Target, a DprA winged helix domain-containing protein from an Acidobacteriota bacterium: MPPEADVMRRPQANFDALLQRIRTDYVETPGLRLTLAQAQRLWDLDRNACLVVLAALVDDHFLRREPDGRYVRAESSAASGSVA

Starting antibody Fv: VH: DVQLQESGPSLVKPSQTLSLTCSVTGDSVTNGDWSWIRKFPGNRLEYMGFVTEEGDTNYNPSLKSRISITRDTSKNQYYLDLNSVTTEDTATYYCANNNLTYWGQGTLVTVSA VL: DIVLTQSPATLSVTPGNSVSLSCRASQSVNRGLHWYQQKSHESPRLLIKYASTLASGIPSRFSGSGSGTDFTLSINSVETEDFGMYFCQQAWGDPYTFGGGTKLEIK

Backbone model:
Amino acid sequence: MPPEADVMRRPQANFDALLQRIRTDYVETPGLRLTLAQAQRLWDLDRNACLVVLAALVDDHFLRREPDGRYVRAESSAASGSVA
Amino acid sequence: DVQLQESGPSLVKPSQTLSLTCSVTGDSVTNGDWSWIRKFPGNRLEYMGFVTEEGDTNYNPSLKSRISITRDTSKNQYYLDLNSVTTEDTATYYCANNNLTYWGQGTLVTVSA
Amino acid sequence: DIVLTQSPATLSVTPGNSVSLSCRASQSVNRGLHWYQQKSHESPRLLIKYASTLASGIPSRFSGSGSGTDFTLSINSVETEDFGMYFCQQAWGDPYTFGGGTKLEIK
Repeated sequence: MPPEADVMRRPQANFDALLQRIRTDYVETPGLRLTLAQAQRLWDLDRNACLVVLAALVDDHFLRREPDGRYVRAESSAASGSVA
Repeated sequence: DVQLQESGPSLVKPSQTLSLTCSVTGDSVTNGDWSWIRKFPGNRLEYMGFVTEEGDTNYNPSLKSRISITRDTSKNQYYLDLNSVTTEDTATYYCANNNLTYWGQGTLVTVSA
Repeated sequence: DIVLTQSPATLSVTPGNSVSLSCRASQSVNRGLHWYQQKSHESPRLLIKYASTLASGIPSRFSGSGSGTDFTLSINSVETEDFGMYFCQQAWGDPYTFGGGTKLEIK
């Protein structure tokens, strides 16, 4: 476990680093589909912070929220094919 | 379309429990989080707390242990109980979904002897 | 608690003119800032979510900007139906908190 001040546990102090980590996680795990609760556990975020982060990534067109409430990668222009 | 409506007494005596009901139509109280907010005379809004879709609660610390938010999924309702009220609890009470997109009409509760 | 300070407290405007309302947070709320309109005897109405996203059904003359501690609600070409109270609300910290409001009134 890295001993740094846990940049991910200080979301107000380093919001951009948190967004970058989350982008990386979705890119490295194609087809990742997370509920809010799963996202909270994966990134160790409280509910309020997690909602703000996910909304920012949806606003940036990186994620989309499915009708069932899961957050998925929006369509990518990278080499990855679209999810069926 | 989601609709919320508050109901309950408009007058409560000091030291009693204020009890309100929010009736929800167009969605289930098990879908998402459901909140209570109040507006004091003078236009100050206070977020009181919410119940999650899992049934867990989160309360504003300013209300300490006086507040209870519960739900009845069979009636599609959720409730506010505020114990030991004083005249400072006189406010218009709103129910709303957690992202505060849909609000009830509000109900004025006056706390007076 | 995160304190939201809205200014000005009252803003008088002639219909057709544009205005900006300020909300400042006592600590960063990142993009977790929402704007509401409340007219007399009505419930609050969500206008802008997450600092800059227009809520469904809200006219495009409303817009929001900012991140962190400084936020602005802008109304281009104010219409007569726009007069009323405007509140900001942060959804980053626990508990959620509201600003004290700005009253938009006819000049």

Heavy and light chain residues carry the prefixes H: and L:, numbered sequentially along each chain rather than by an antibody scheme. Residues without a prefix are the target's. None of these binders has been made or assayed, so every structure and binding effect is a prediction.

The site centers on the target helix that runs from Arg47 toward Asp60, with Phe15 alongside. L:Tyr50 lies against Val52 and Ala55, L:Trp92 covers Phe15, Ala49 and Val52, and L:Asn30 also meets Phe15. Asn48 touches L:Tyr96 and hydrogen-bonds to the L:Gly93 backbone. Salt bridges join L:Arg31 to Asp60 and H:Asp33 to Arg47, which also rests against H:Phe50.

## Step 1: L:Y50K

L:Y50K, compared with the starting sequence, is predicted to reduce affinity sharply. The tyrosine ring in CDR-L2 covers Val52 and Ala55, and with lysine there the complex has no reliable placement. A charged, flexible side chain is probably a poor cover for this nonpolar patch, even with Asp59 nearby.

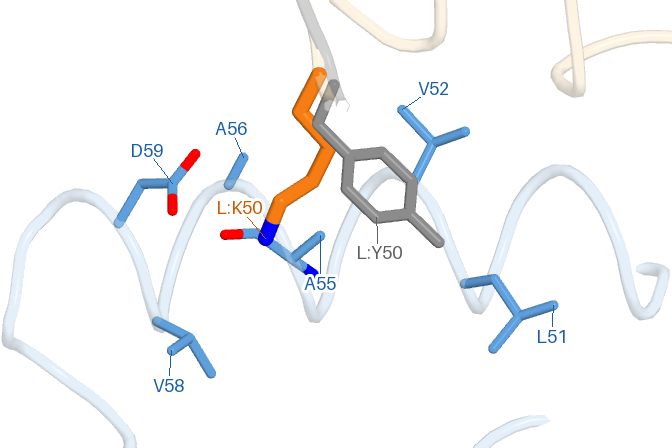
L:Y50K laid onto the parent pose near Val52, Ala55 and Asp59, with the old side chain gray, the new one orange and target residues blue. Each close-up shows one of several predicted models, with close polar atoms joined by dashes; some don't hold up in repeat predictions, and the text doesn't count them.

## Step 2: L:D94N

Swapped into the parent sequence, L:D94N does not appreciably alter predicted binding. The CDR-L3 aspartate only grazes Asn48, whereas asparagine hydrogen-bonds to it. An exposed hydrogen bond often just replaces one to water, which may be why it earns nothing here. The parent keeps L:Asp94.

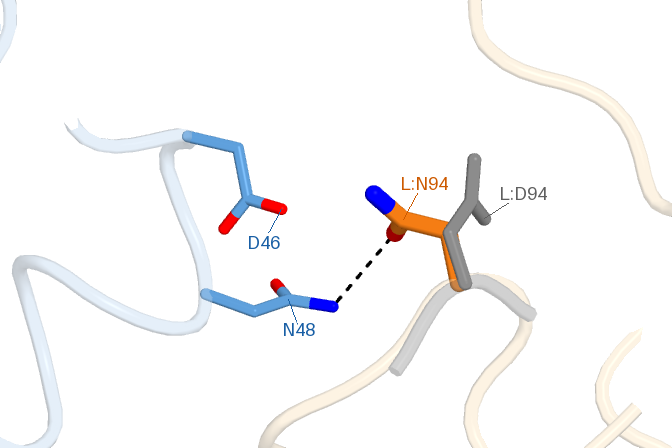
L:D94N near Asp46 and Asn48, with the old binder laid onto the new pose.

## Step 3: L:N30F

The L:N30F variant's modelled grip is looser than before. L:Asn30 in CDR-L1 sits against Phe15, so a second ring might seem a natural partner, but the variant's pose is uncertain. The spot may be too tight for phenylalanine, or may need a polar group. Asparagine stays.

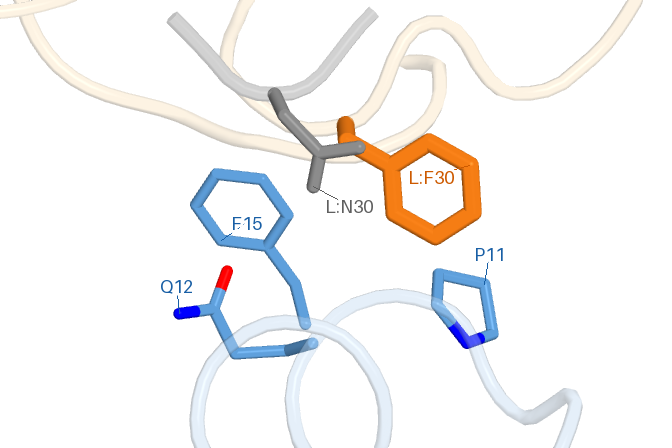
L:N30F beside Pro11, Gln12 and Phe15.

## Step 4: L:G32S

L:G32S is predicted to reduce affinity greatly relative to the parent sequence. L:Gly32 makes only slight contact with Val52, yet serine leaves no dependable binding mode. Glycine may give the helix room to approach, or allow a CDR-L1 backbone shape that other residues resist. It is retained.

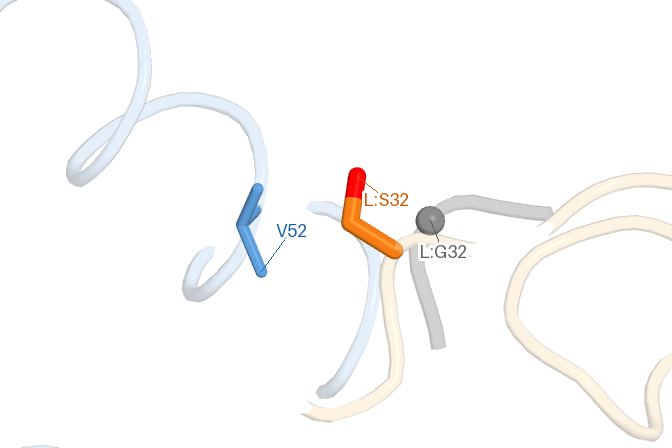
L:G32S next to Val52.

## Step 5: L:T53Y

Introducing L:T53Y impairs predicted binding. The CDR-L2 threonine just brushes Asp59, and the tyrosine variant cannot be placed with confidence. Extra bulk at this edge may be unwelcome, though the contacts do not show why. The substitution is dropped.

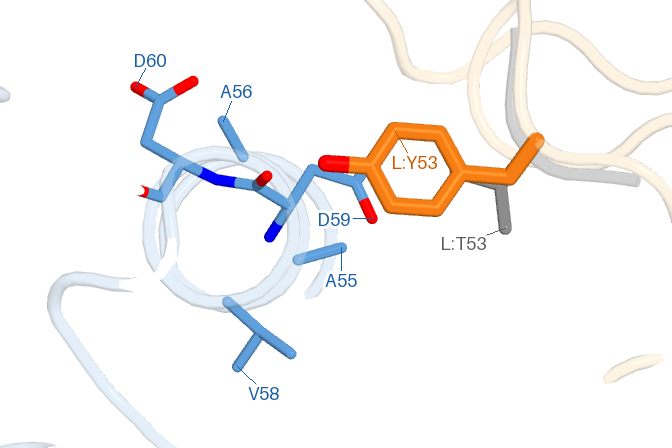
L:T53Y laid onto the parent pose near Ala56, Asp59 and Asp60.

## Step 6: L:G32D, L:A91V and L:Y96F

With L:G32D, L:A91V and L:Y96F together, the computed grip is far looser, and no trustworthy pose emerges. Two small residues close to Val52, L:Gly32 and L:Ala91, become larger, while the ring against Asn48 loses its hydroxyl. Losing the glycine could be enough, given step 4, but the three effects cannot be separated. None is kept.

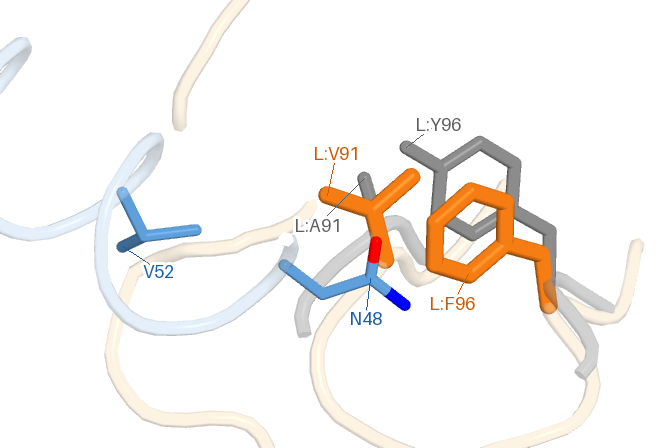
L:Y96F and L:A91V laid onto the parent pose beside Asn48 and Val52.

## Step 7: H:F50Y, L:G32I and L:W92N

The combination of H:F50Y, L:G32I and L:W92N is predicted to reduce affinity severely. It adds a hydroxyl to the ring beside Arg47, fills the glycine position with a branched side chain, and removes the indole spanning Phe15, Ala49 and Val52. Either light chain substitution could plausibly explain the unresolved pose. The parent stands.

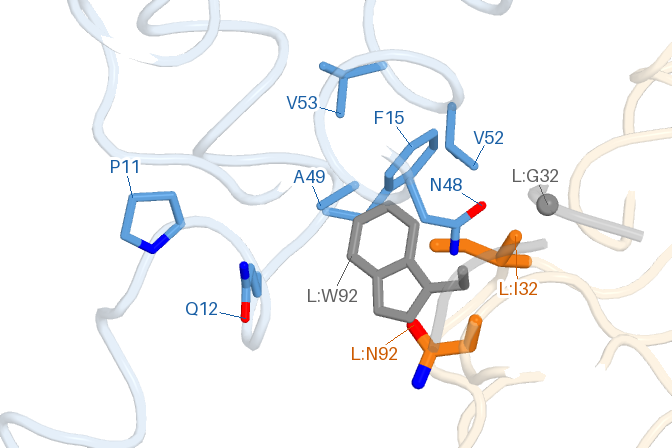
L:W92N and L:G32I near Phe15, Ala49 and Val52.

## Step 8: L:R31E, L:Y50F and L:Y96W

Placed in the parent sequence, L:R31E, L:Y50F and L:Y96W badly impair modelled binding, leaving no credible arrangement of the complex. Glutamate puts a negative charge where arginine pairs with Asp60, the ring over Val52 loses its hydroxyl, and the ring at Asn48 grows. Charge repulsion is a reasonable suspect, but it is not tested alone. All three are discarded.

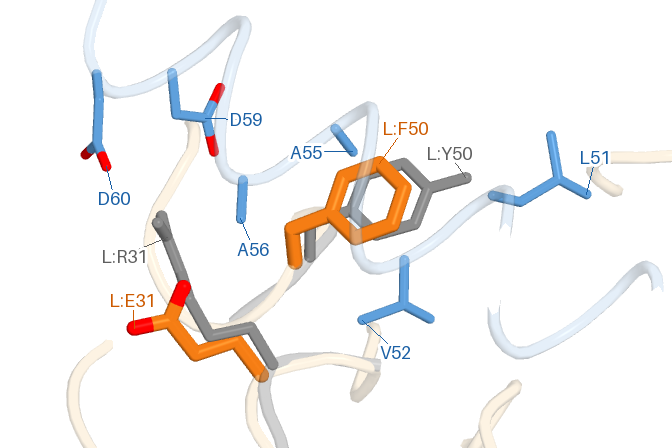
L:Y50F and L:R31E laid onto the parent pose near Val52, Ala55 and Asp60.

## Step 9: L:Y50I

The L:Y50I variant's predicted grip is much tighter than before. Isoleucine keeps the contacts with Val52 and Ala55 and adds Ala56. A compact, branched hydrocarbon seems to fit well against these small nonpolar residues, which agrees with the poor showing of lysine. This variant becomes the parent sequence.

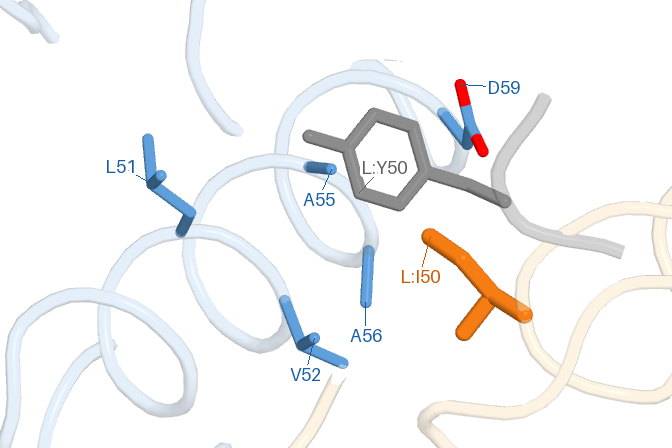
L:Y50I against Val52, Ala55 and Ala56.

## Step 10: H:E53Q, L:R31K and L:I50Y

H:E53Q, L:R31K and L:I50Y, compared with the new parent sequence, are together predicted to enhance affinity.

In CDR-H2, H:Glu53 has a salt bridge to Arg65 in the parent. Glutamine instead lies against Arg65 and Pro67 and hydrogen-bonds to the backbone of Glu66 and Pro67. L:Lys31 keeps the contact that arginine has with Phe15 in the parent and adds a salt bridge to Asp16. The restored L:Tyr50 touches Phe15, Val52, Ala56 and Asp59, with hydrogen bonds to Asp59 and the backbone of Ala55 and Ala56.

The whole pose also shifts. H:Asp33 trades Arg47 for Arg65, H:Glu54 gains a salt bridge to Arg65 and a contact with Gly69, and L:Trp92 loses a contact with Val53. Tyrosine is now in a different setting, so its return need not contradict step 9. No single substitution can take the credit, and all three carry forward.

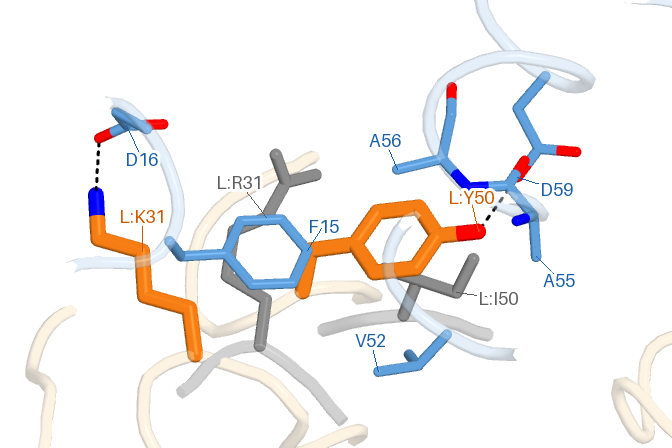
L:I50Y and L:R31K with Phe15, Asp16, Val52, Ala55, Ala56 and Asp59.

## Step 11: H:D33L, L:Y50H and L:D94S

Swapped into the parent sequence, H:D33L, L:Y50H and L:D94S strongly impair predicted binding, and the pose becomes unreliable. Leucine cannot keep the CDR-H1 salt bridge to Arg65, and histidine offers the helix a smaller, more polar ring. Both look likelier causes than the change at L:Asp94, which scarcely reaches Asn48. The set is rejected.

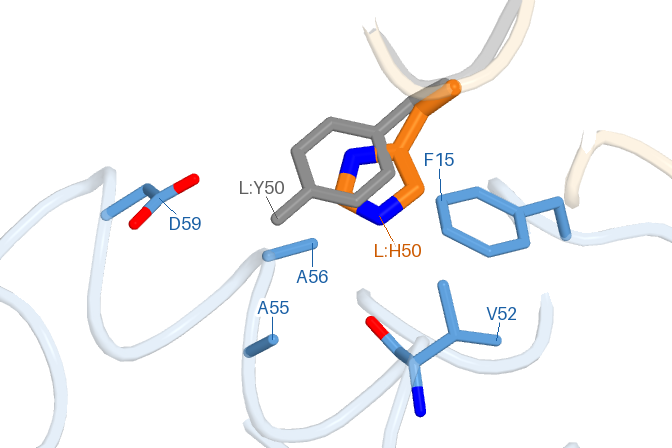
L:Y50H laid onto the parent pose near Phe15, Val52, Ala56 and Asp59.

## Step 12: H:E54S, L:A91T and L:W92H

The variant with H:E54S, L:A91T and L:W92H has a far looser computed grip and no convincing pose. Serine gives up a salt bridge to Arg65, and threonine adds bulk near Asn48, Ala49 and Val52. Histidine probably cannot cover the surface that L:Trp92 spans across Gln12, Phe15, Ala49 and Val52. Any of these could contribute, and the parent is unchanged.

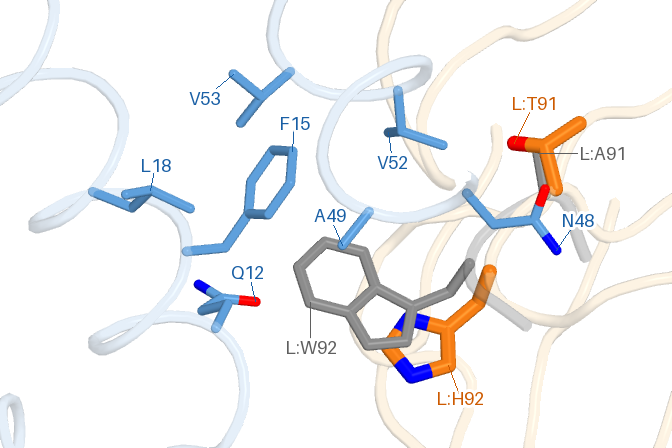
L:W92H and L:A91T near Gln12, Phe15, Ala49 and Val52.

## Step 13: L:Y50F

L:Y50F, compared with the parent sequence, is predicted to roughly preserve affinity. Phenylalanine loses tyrosine's hydrogen bonds but rests against Phe15, Val52, Ala55, Ala56 and Asp59, while the framework residue L:Lys49 packs more closely with Asp59. This suggests that nonpolar coverage matters more here than the hydroxyl. With no clear gain, tyrosine stays.

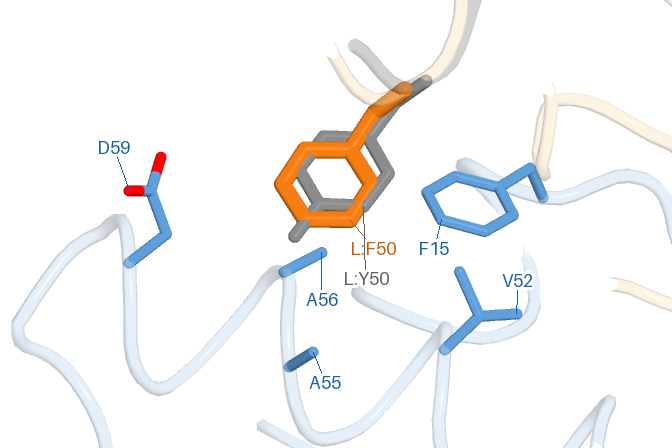
L:Y50F against Phe15, Val52, Ala55, Ala56 and Asp59.

## Step 14: H:T57Q

Introducing H:T57Q leaves modelled binding about where it is. The CDR-H2 threonine only skims Arg47, and glutamine finds no consistent partner. H:Glu54 also loses its contact with Gly69, at no evident cost. The position appears peripheral, and the parent keeps threonine.

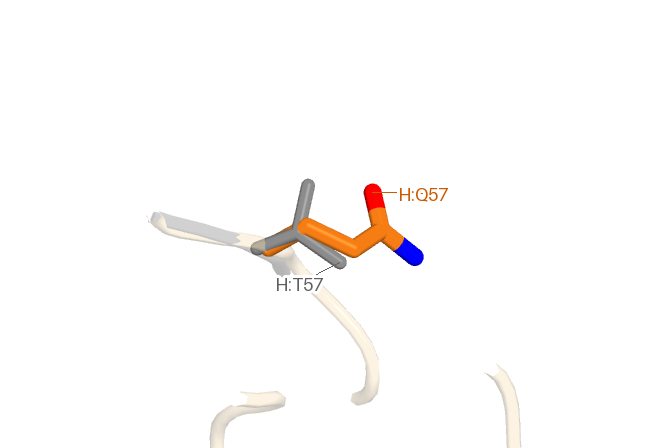
H:T57Q, with no target residue close enough to be drawn.

## Step 15: H:D33E, H:Q53H and L:A91S

With H:D33E, H:Q53H and L:A91S, the predicted grip is much looser, and the binder has no well-defined position. Glutamate keeps the charge facing Arg65 but lengthens its reach, histidine replaces the amide bonded to the Glu66 and Pro67 backbone, and serine puts a hydroxyl near Val52. These modest changes may upset a close fit, but the cause is not isolated. None is carried forward.

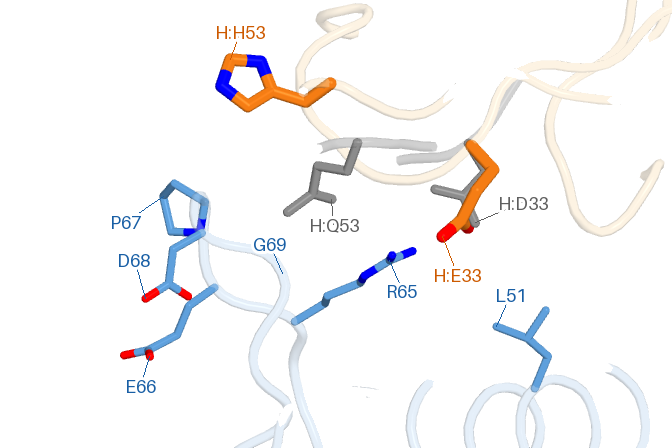
H:Q53H and H:D33E laid onto the parent pose near Arg65, Glu66 and Pro67.

## Step 16: H:F50Y, L:Y50I and L:D94L

H:F50Y, L:Y50I and L:D94L are together predicted to reduce affinity substantially. Isoleucine touches Phe15, Ala55 and Ala56, but lacks tyrosine's hydrogen bonds and its contacts with Val52 and Asp59. H:Tyr50 grazes Arg47 where phenylalanine grazes Leu51, and L:Leu94 remains marginal at Asn48.

The heavy chain contacts rearrange too. H:Asp33 returns from Arg65 to Arg47, and H:Gln53 loses its hold on Arg65 and the Glu66 backbone. New contacts from H:Asn31 to Arg65 and H:Thr52 to Arg47 apparently do not compensate. The isoleucine favored in step 9 may depend on its surroundings, though the other two substitutions could be responsible. The parent is retained.

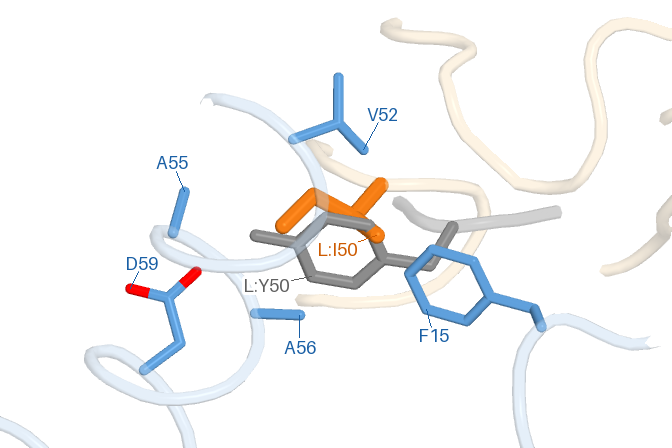
L:Y50I near Phe15, Val52, Ala55, Ala56 and Asp59.

## The resulting design

The best design overall comes from step 10: VH: DVQLQESGPSLVKPSQTLSLTCSVTGDSVTNGDWSWIRKFPGNRLEYMGFVTQEGDTNYNPSLKSRISITRDTSKNQYYLDLNSVTTEDTATYYCANNNLTYWGQGTLVTVSA VL: DIVLTQSPATLSVTPGNSVSLSCRASQSVNKGLHWYQQKSHESPRLLIKYASTLASGIPSRFSGSGSGTDFTLSINSVETEDFGMYFCQQAWGDPYTFGGGTKLEIK

It differs from the start only by H:E53Q and L:R31K, since L:Tyr50 changes and then returns. Its predicted binding is far stronger than the starting design's, and its interface is modelled with confidence.

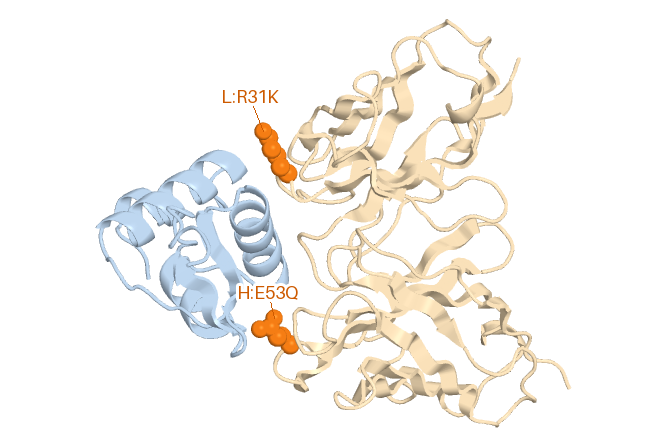
The final complex, with the target pale blue, the binder pale orange and side chains that differ from the start as orange spheres.

## What this target wants

The predictions favor nonpolar cover over Phe15 and the helix face of Ala49, Val52, Ala55 and Ala56. L:Trp92 supplies much of it, although it is never replaced alone. Its partner at L:50 should be largely hydrophobic: tyrosine or phenylalanine in the final pose, or isoleucine in the starting background.

Around that core, the favored design matches the target's charges, with L:Lys31 at Asp16, L:Lys49 at Asp59, and H:Asp33 and H:Glu54 at Arg65. Amides reach exposed backbone, H:Gln53 at Glu66 and Pro67 and L:Asn30 at Ala13 and Phe15, while L:Gly93 and L:Tyr96 hold Asn48.

The models disfavor lysine at L:50, phenylalanine at L:30, tyrosine at L:53 and even a small side chain in place of L:Gly32. L:Ala91 is also safest left alone, though that evidence comes only from combinations. The single substitutions tried at L:94 and H:57 make little predicted difference.